# Side-chain swaps in a nanobody against an ANTAR domain-containing protein

The target is an ANTAR domain-containing protein from Rhodococcus sp. NBC_00297.

Target sequence: MSQHQPADSPDDTKQAARLRSALDHRRIEAMAVGIVMVIDDVGILEATARIAADAQRQGMDIHALAATICHTRIYP

Starting nanobody, numbered sequentially along the chain: QVQLVESGGGLVQAGGSLRLSCAASGFTFSRYPMHWYRQAPGKEREWVAAIILDDDDTHYADSVKGRFTISRDNAKNTVYLQMNSLKPEDTAVYYCNVIVAERRGRGANYWGQGTQVTVSS

In silico complex, binder last:
Amino acid sequence: MSQHQPADSPDDTKQAARLRSALDHRRIEAMAVGIVMVIDDVGILEATARIAADAQRQGMDIHALAATICHTRIYP
Amino acid sequence: QVQLVESGGGLVQAGGSLRLSCAASGFTFSRYPMHWYRQAPGKEREWVAAIILDDDDTHYADSVKGRFTISRDNAKNTVYLQMNSLKPEDTAVYYCNVIVAERRGRGANYWGQGTQVTVSS
């Protein structure tokens, strides 16, 4: 268990917002992976790879692709 | 029929601003993320920005962050792209895009006809 809070008081609110955003991104990405696993009948590693490859092919931010999948429940 | 119609393109000096609009019909607009792409002559089409549900959930390509703002008005079925601090490198045809469900987790991409943005130095 490490304790190492760099206590930059003026930016603590900004750092908390960045952490929450990062956790939300991970949650959305995980949901998108699960959707692709079901749609394509593939395991988690293959679904993850497919999403990453599609984002790279389109030049799209991977979170934007994941959010699109999550909200539409569709994978092109 | 899904239809997307872009407008607002034109010729502008470097450093200037333009606001693009995309009027959408034929699907439940408020339920779908909307995207902007662009394609310069001789280059592959590149993604520019996305808006997921509302103006608080937006994403941008690194090349446009801080200069472009995507927004939507669900009452008007319209998505916007505010482009500020324009550079000659932003010269392209800009396309509005949506992926709409067809069946059982499948979707189809729909594109507008595009609107030309030309940035002179």

All structures and outcomes here are computed, not measured.

## Step 1

Q: The binder's Ile52, in CDR2, packs against target Ala67 and His71. Is the Ile52 to Trp variant predicted to bind better, worse or the same as the starting design?

A: Worse. No reliable pose emerges; the large indole may not fit against this helix.

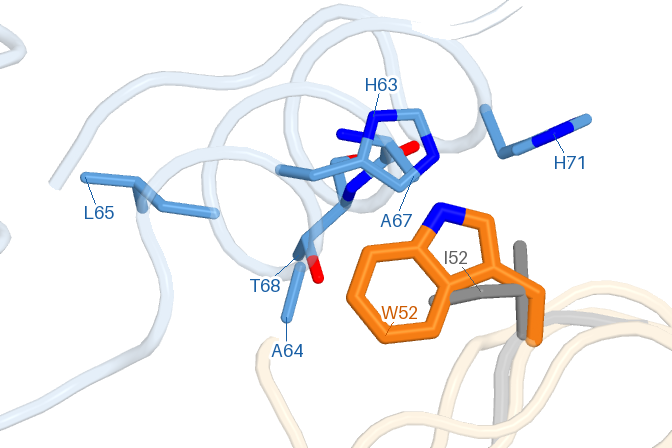
Ile52 to Trp, overlaid on the earlier pose near Ala67 and His71, with the old side chain gray, the new one orange and target residues blue. Each close-up shows one of several predicted models, with close polar atoms joined by dashes; the description keeps to bonds found in a majority of the models.

## Step 2

Q: How does swapping the same Ile52 to Arg alter predicted recognition of the target?

A: Recognition worsens, and the binder's placement is uncertain. A long, charged chain probably suits the Ala67 patch less than a compact hydrophobic one.

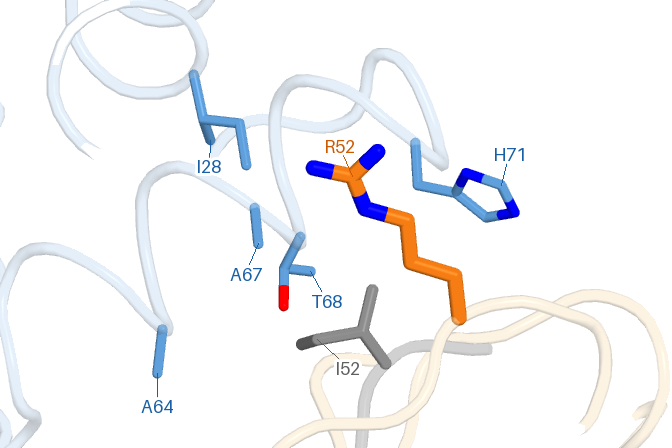
Ile52 to Arg, with target Ala67 and His71.

## Step 3

Q: Pro33, in CDR1, rests on target Thr68, His71 and Thr72, while Arg106, in CDR3, grazes target Ile74. Which way does predicted affinity move with Pro33 to Ala plus Arg106 to Glu?

A: Downward, with no dependable pose. Either losing the proline ring or reversing the charge could be responsible.

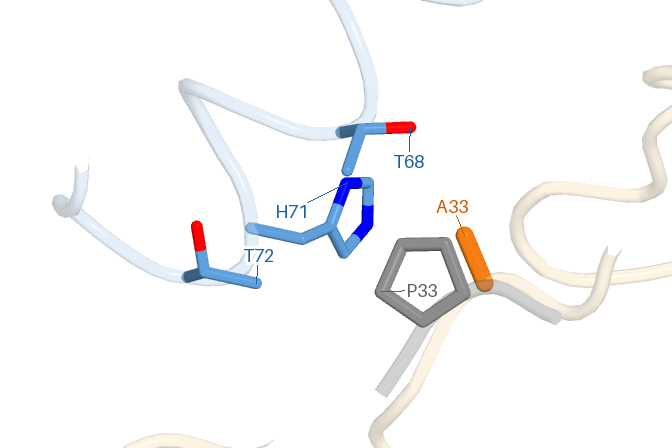
Pro33 to Ala, with target Thr68, His71 and Thr72.

## Step 4

Q: Beside Pro33, the binder's Tyr32 leans on target Thr72. Is Tyr32 to Phe plus Pro33 to Glu predicted to strengthen binding?

A: No, binding appears far weaker, and the pose is unresolved. Burying a carboxylate may be costly, though the missing hydroxyl could also matter.

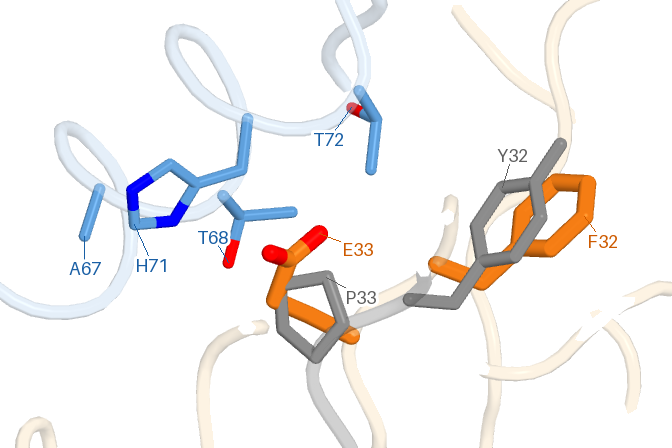
Pro33 to Glu and Tyr32 to Phe, with target Thr68, His71 and Thr72.

## Step 5

Q: True or false: swapping Pro33 to Tyr, against target Thr68, His71 and Thr72, leaves predicted binding about equal?

A: False; it is far worse. No convincing pose forms, suggesting too little room for an aromatic ring.

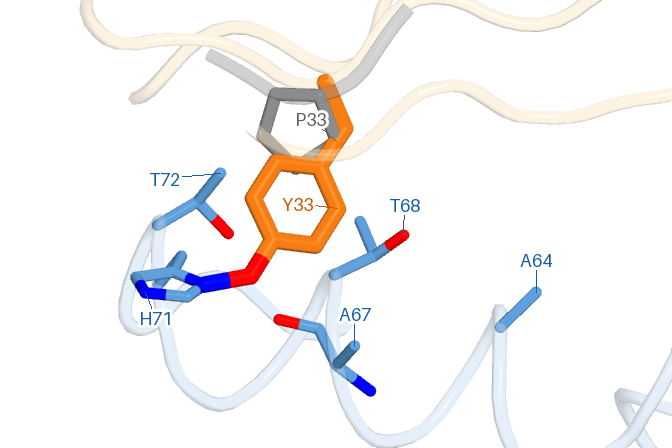
Pro33 to Tyr, with target Thr68, His71 and Thr72.

## Step 6

Q: Ile99, in CDR3, packs against target Ile74. What is the expected outcome of Ile99 to Leu?

A: Probably improved binding, so Leu99 is carried forward. It keeps Ile74 and also reaches target Pro76, perhaps because its branch lies farther from the backbone.

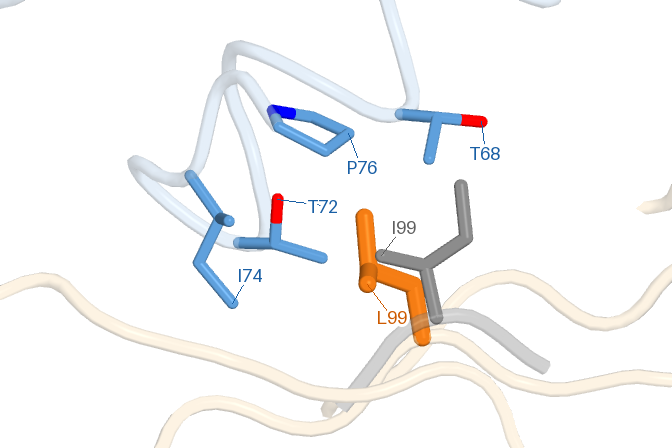
Ile99 to Leu, with target Ile74 and Pro76.

## Step 7

Q: Gly105, in CDR3, brushes target Arg73 and Ile74. Is Gly105 to Arg, together with Pro33 to Lys at the helix, predicted to be better, worse or the same as the best design so far?

A: Far worse, with no trustworthy pose. Lysine may crowd the helix, or arginine may repel Arg73.

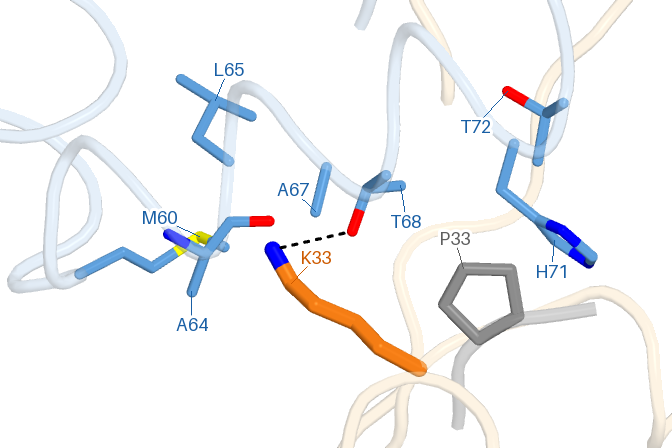
Pro33 to Lys, with target Thr68, His71 and Thr72.

## Step 8

Q: Pro33 meets the target helix, and Leu99 meets target Ile74 and Pro76. How does Pro33 to Asp plus Leu99 to Asn alter predicted recognition?

A: It worsens sharply, leaving the pose uncertain. Both swaps put polar groups where nonpolar ones packed, so either may hurt.

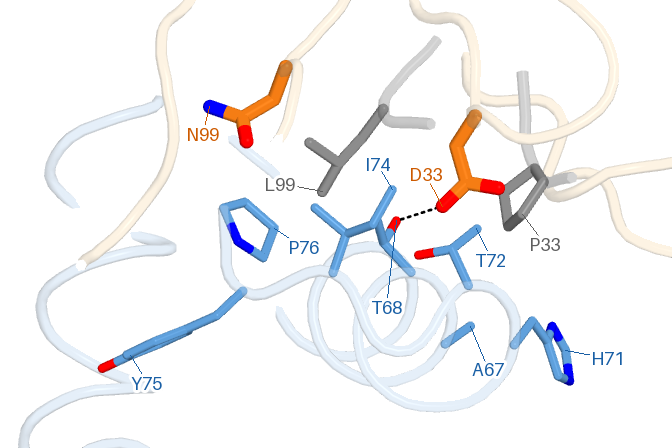
Pro33 to Asp and Leu99 to Asn, with target Thr68, His71, Ile74 and Pro76.

## Step 9

Q: Leu53, in CDR2, lies against target His71, and Gly105 skims target Arg73 and Ile74. Where does predicted affinity go with Leu53 to Ile plus Gly105 to Tyr?

A: It stays about level, and neither swap is kept. Ile53 retains His71, while Tyr105 touches target Ile39 and forms a backbone hydrogen bond with target Tyr75. The binder's Arg31 backbone bonds to His71, but Tyr32 leaves Thr72, so gains and losses may cancel.

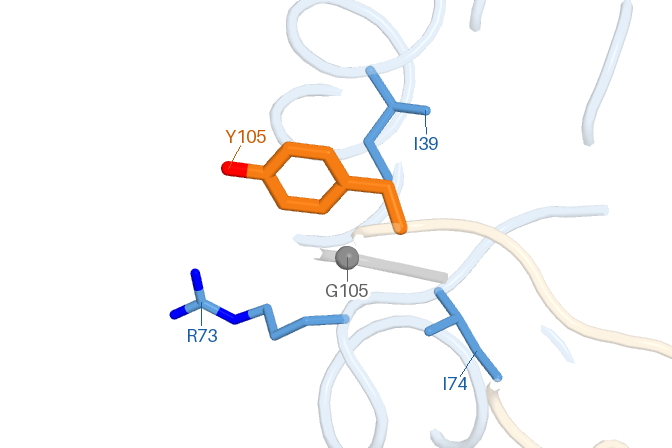
Gly105 to Tyr, with target Ile39, Arg73 and Ile74.

## Step 10

Q: Arg31, in CDR1, grazes target His71, and Gly107, in CDR3, grazes target Ile74. Is Arg31 to Lys plus Gly107 to Ala predicted to bind more strongly?

A: No, it appears far weaker. Lys31 still grazes His71 and Ala107 packs against Ile74, so the contacts do not explain the drop.

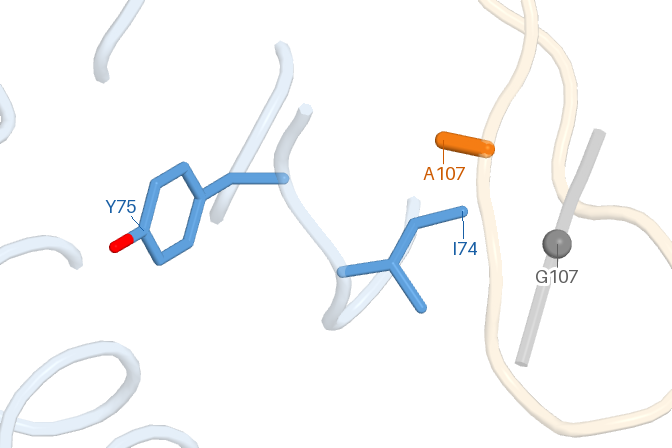
Gly107 to Ala, with target Ile74 and Tyr75.

## Step 11

Q: True or false: Ile52 to Phe, against target Ala67 and His71, is predicted to match the best design so far?

A: False; it binds worse. Phe52 keeps both partners, but the binder's Tyr32, Pro33 and His35 lose packing on Thr72, Thr68 and Met60, respectively. Despite new contacts from its Tyr37, Leu99 and Gly105, the bulkier ring seems to unsettle the fit.

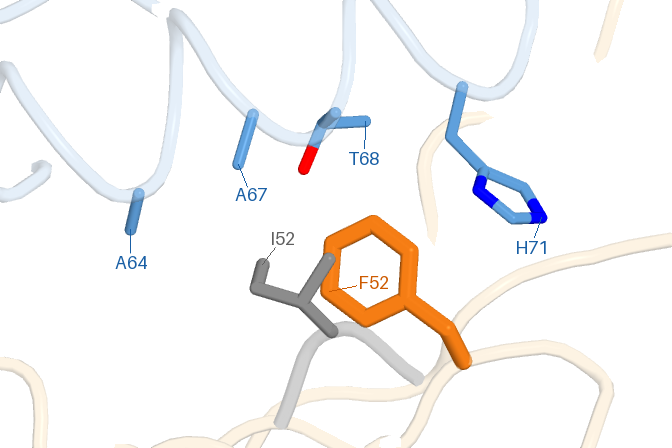
Ile52 to Phe, with target Ala67 and His71.

## Step 12

Q: What is the expected outcome of Pro33 to Leu, facing target Thr68, His71 and Thr72?

A: Probably much diminished binding, with no settled pose. Hydrophobicity alone seems insufficient here.

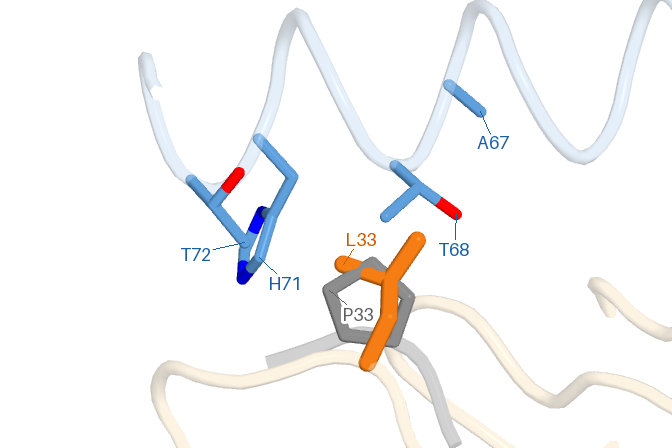
Pro33 to Leu, with target Thr68, His71 and Thr72.

## Step 13

Q: Gly107 has only slight contact with target Ile74. Is Gly107 to Arg predicted to be better, worse or the same?

A: Worse. Arg107 packs against target Ile74 and Tyr75 and hydrogen-bonds to the Tyr75 backbone. Those gains do not explain the result; the loop may need glycine's flexibility.

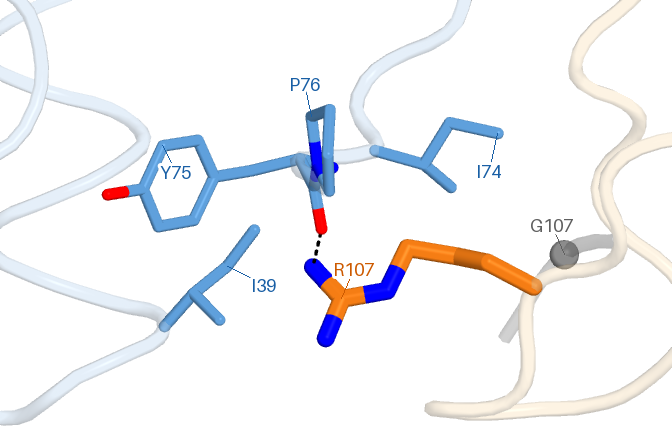
Gly107 to Arg, with target Ile74 and Tyr75.

## Step 14

Q: How does Pro33 to Val, against target Thr68, His71 and Thr72, alter predicted recognition?

A: It worsens. Val33 holds Thr68 and His71 but misses Thr72, although the binder's Arg31 backbone gains a bond to His71. Compact valine may be only a partial mimic of the ring.

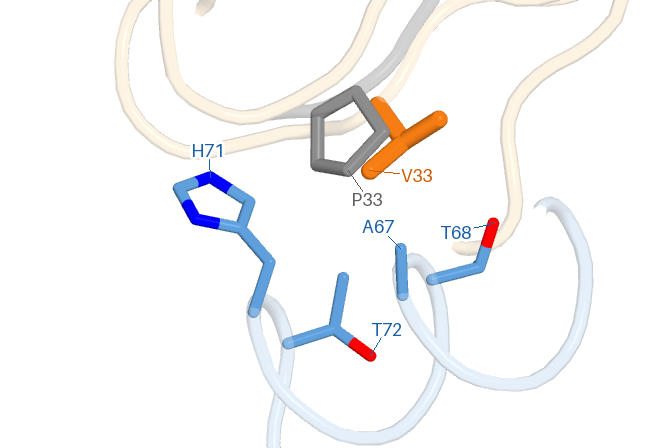
Pro33 to Val, with target Thr68, His71 and Thr72.

## Step 15

Q: Leu53 packs against target His71. Which way does predicted affinity move with Leu53 to Asp?

A: Upward, and Asp53 joins Leu99 in the best design so far. It still touches His71, and a carboxylate may suit that polar ring. The binder's Gly105 gains a backbone hydrogen bond with target Tyr75, while Tyr32 loses its packing on Thr72.

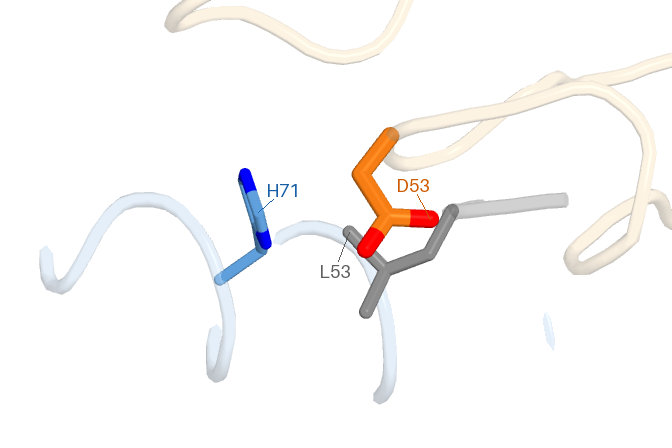
Leu53 to Asp, with target His71.

## Step 16

Q: Ala101, in CDR3, sits on target Ile74, and Gly107 now skims target Ile74, Tyr75 and Pro76. Is Ala101 to Glu plus Gly107 to Thr predicted to bind more strongly?

A: No, it appears far weaker. Both new residues touch Ile74, and Leu99 reaches Tyr75. However, Gly105 loses its Tyr75 bond, and Arg106 loses packing on target Ile39 and a salt bridge with target Asp40. Either swap may displace the loop.

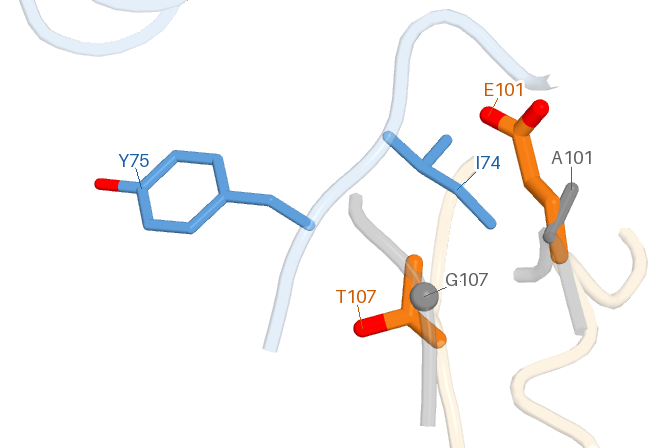
Gly107 to Thr and Ala101 to Glu, with target Ile74 and Tyr75.

## Step 17

Q: Tyr32 now just brushes target Thr72 and Ile74, and Gly105 bonds to the target's Tyr75 backbone. True or false: Tyr32 to Phe plus Gly105 to Gln leaves predicted binding about equal?

A: False; it is worse. Those contacts survive and Gln105 adds target Ile39, so the cause is unclear.

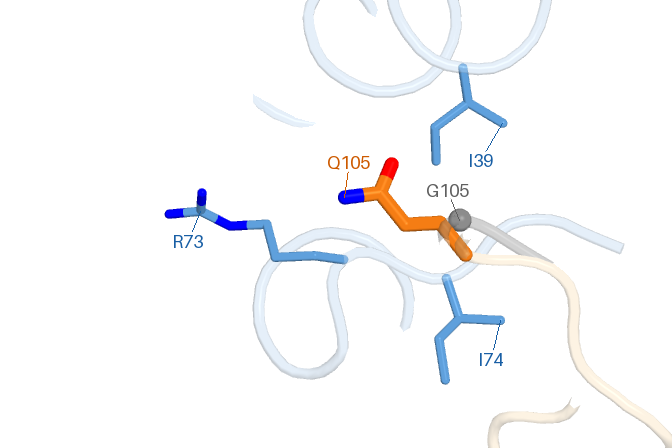
Gly105 to Gln, with target Ile39, Arg73 and Ile74.

## Step 18

Q: What is the expected outcome of Pro33 to Asn, opposite target Thr68, His71 and Thr72?

A: Probably much diminished binding. Asn33 packs against Thr68 and hydrogen-bonds to its backbone and to His71, but misses Thr72. Polar bonds apparently cannot replace proline's shape and rigidity.

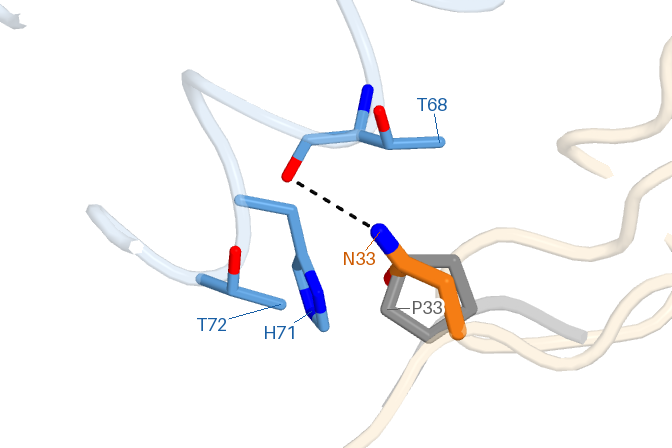
Pro33 to Asn, with target Thr68, His71 and Thr72.

## Step 19

Q: Ala50, in CDR2, has no steady target contact, while Leu99 packs against target Ile74 and Pro76. Is Ala50 to Thr plus Leu99 to Ile predicted to be better, worse or the same?

A: Better, and both swaps are kept. Thr50 lightly touches target Ala64 and Thr68, and Ile99 packs against Pro76. The binder's His35 trades its Thr68 hydrogen bond for packing, and Tyr37 shifts its bond to the target's Gln58 backbone. Gly107 gains a backbone bond with Tyr75, while Arg106 leaves Ile39. The interface may be reseating, but neither swap can be credited alone.

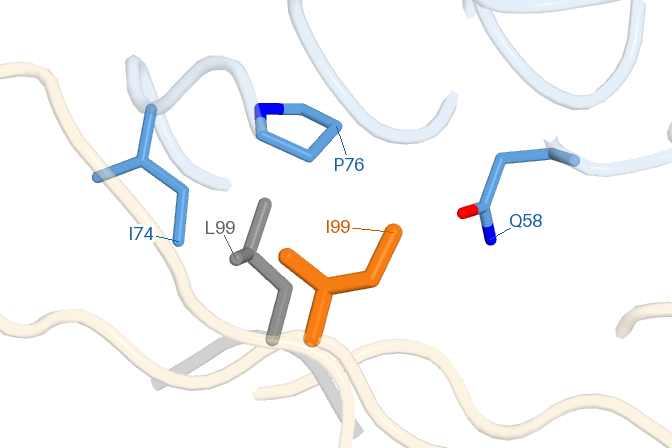
Leu99 to Ile, with target Gln58, Ile74 and Pro76.

## What this target wants

The best design overall carries Ala50 to Thr and Leu53 to Asp, with Ile99 restored. It is predicted to bind far better than the start, and its modelled interface is moderately confident.

Final sequence: QVQLVESGGGLVQAGGSLRLSCAASGFTFSRYPMHWYRQAPGKEREWVATIIDDDDDTHYADSVKGRFTISRDNAKNTVYLQMNSLKPEDTAVYYCNVIVAERRGRGANYWGQGTQVTVSS

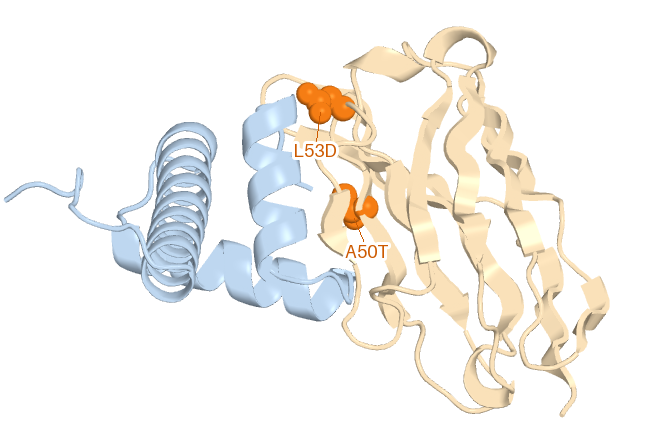
The final complex, with the target pale blue, the binder pale orange and side chains that differ from the start as orange spheres.

Against the target helix from Ala67 to Thr72, the predictions favor compact, nonpolar side chains: Pro33 and Ile52. Every replacement tried at either position fares worse, whether aromatic, charged or, at 33, merely similar. Beside target His71, they prefer Asp53 to leucine. Nearby, the binder's His35, Tyr37, Trp47 and His59, never varied, cover the target from Gln58 to Thr68.

Along the target's tail, Ile74 to Pro76, the predictions favor small or hydrophobic CDR3 residues. Position 99 takes Leu or Ile, depending on context, with Thr50 accompanying Ile. Ala101 rests on Ile74, Gly105 and Gly107 bond to the Tyr75 backbone, and Arg106 pairs with target Asp40 despite lying near target Arg50. The predictions argue against side chains at 107, and against added bulk simply to gain contacts.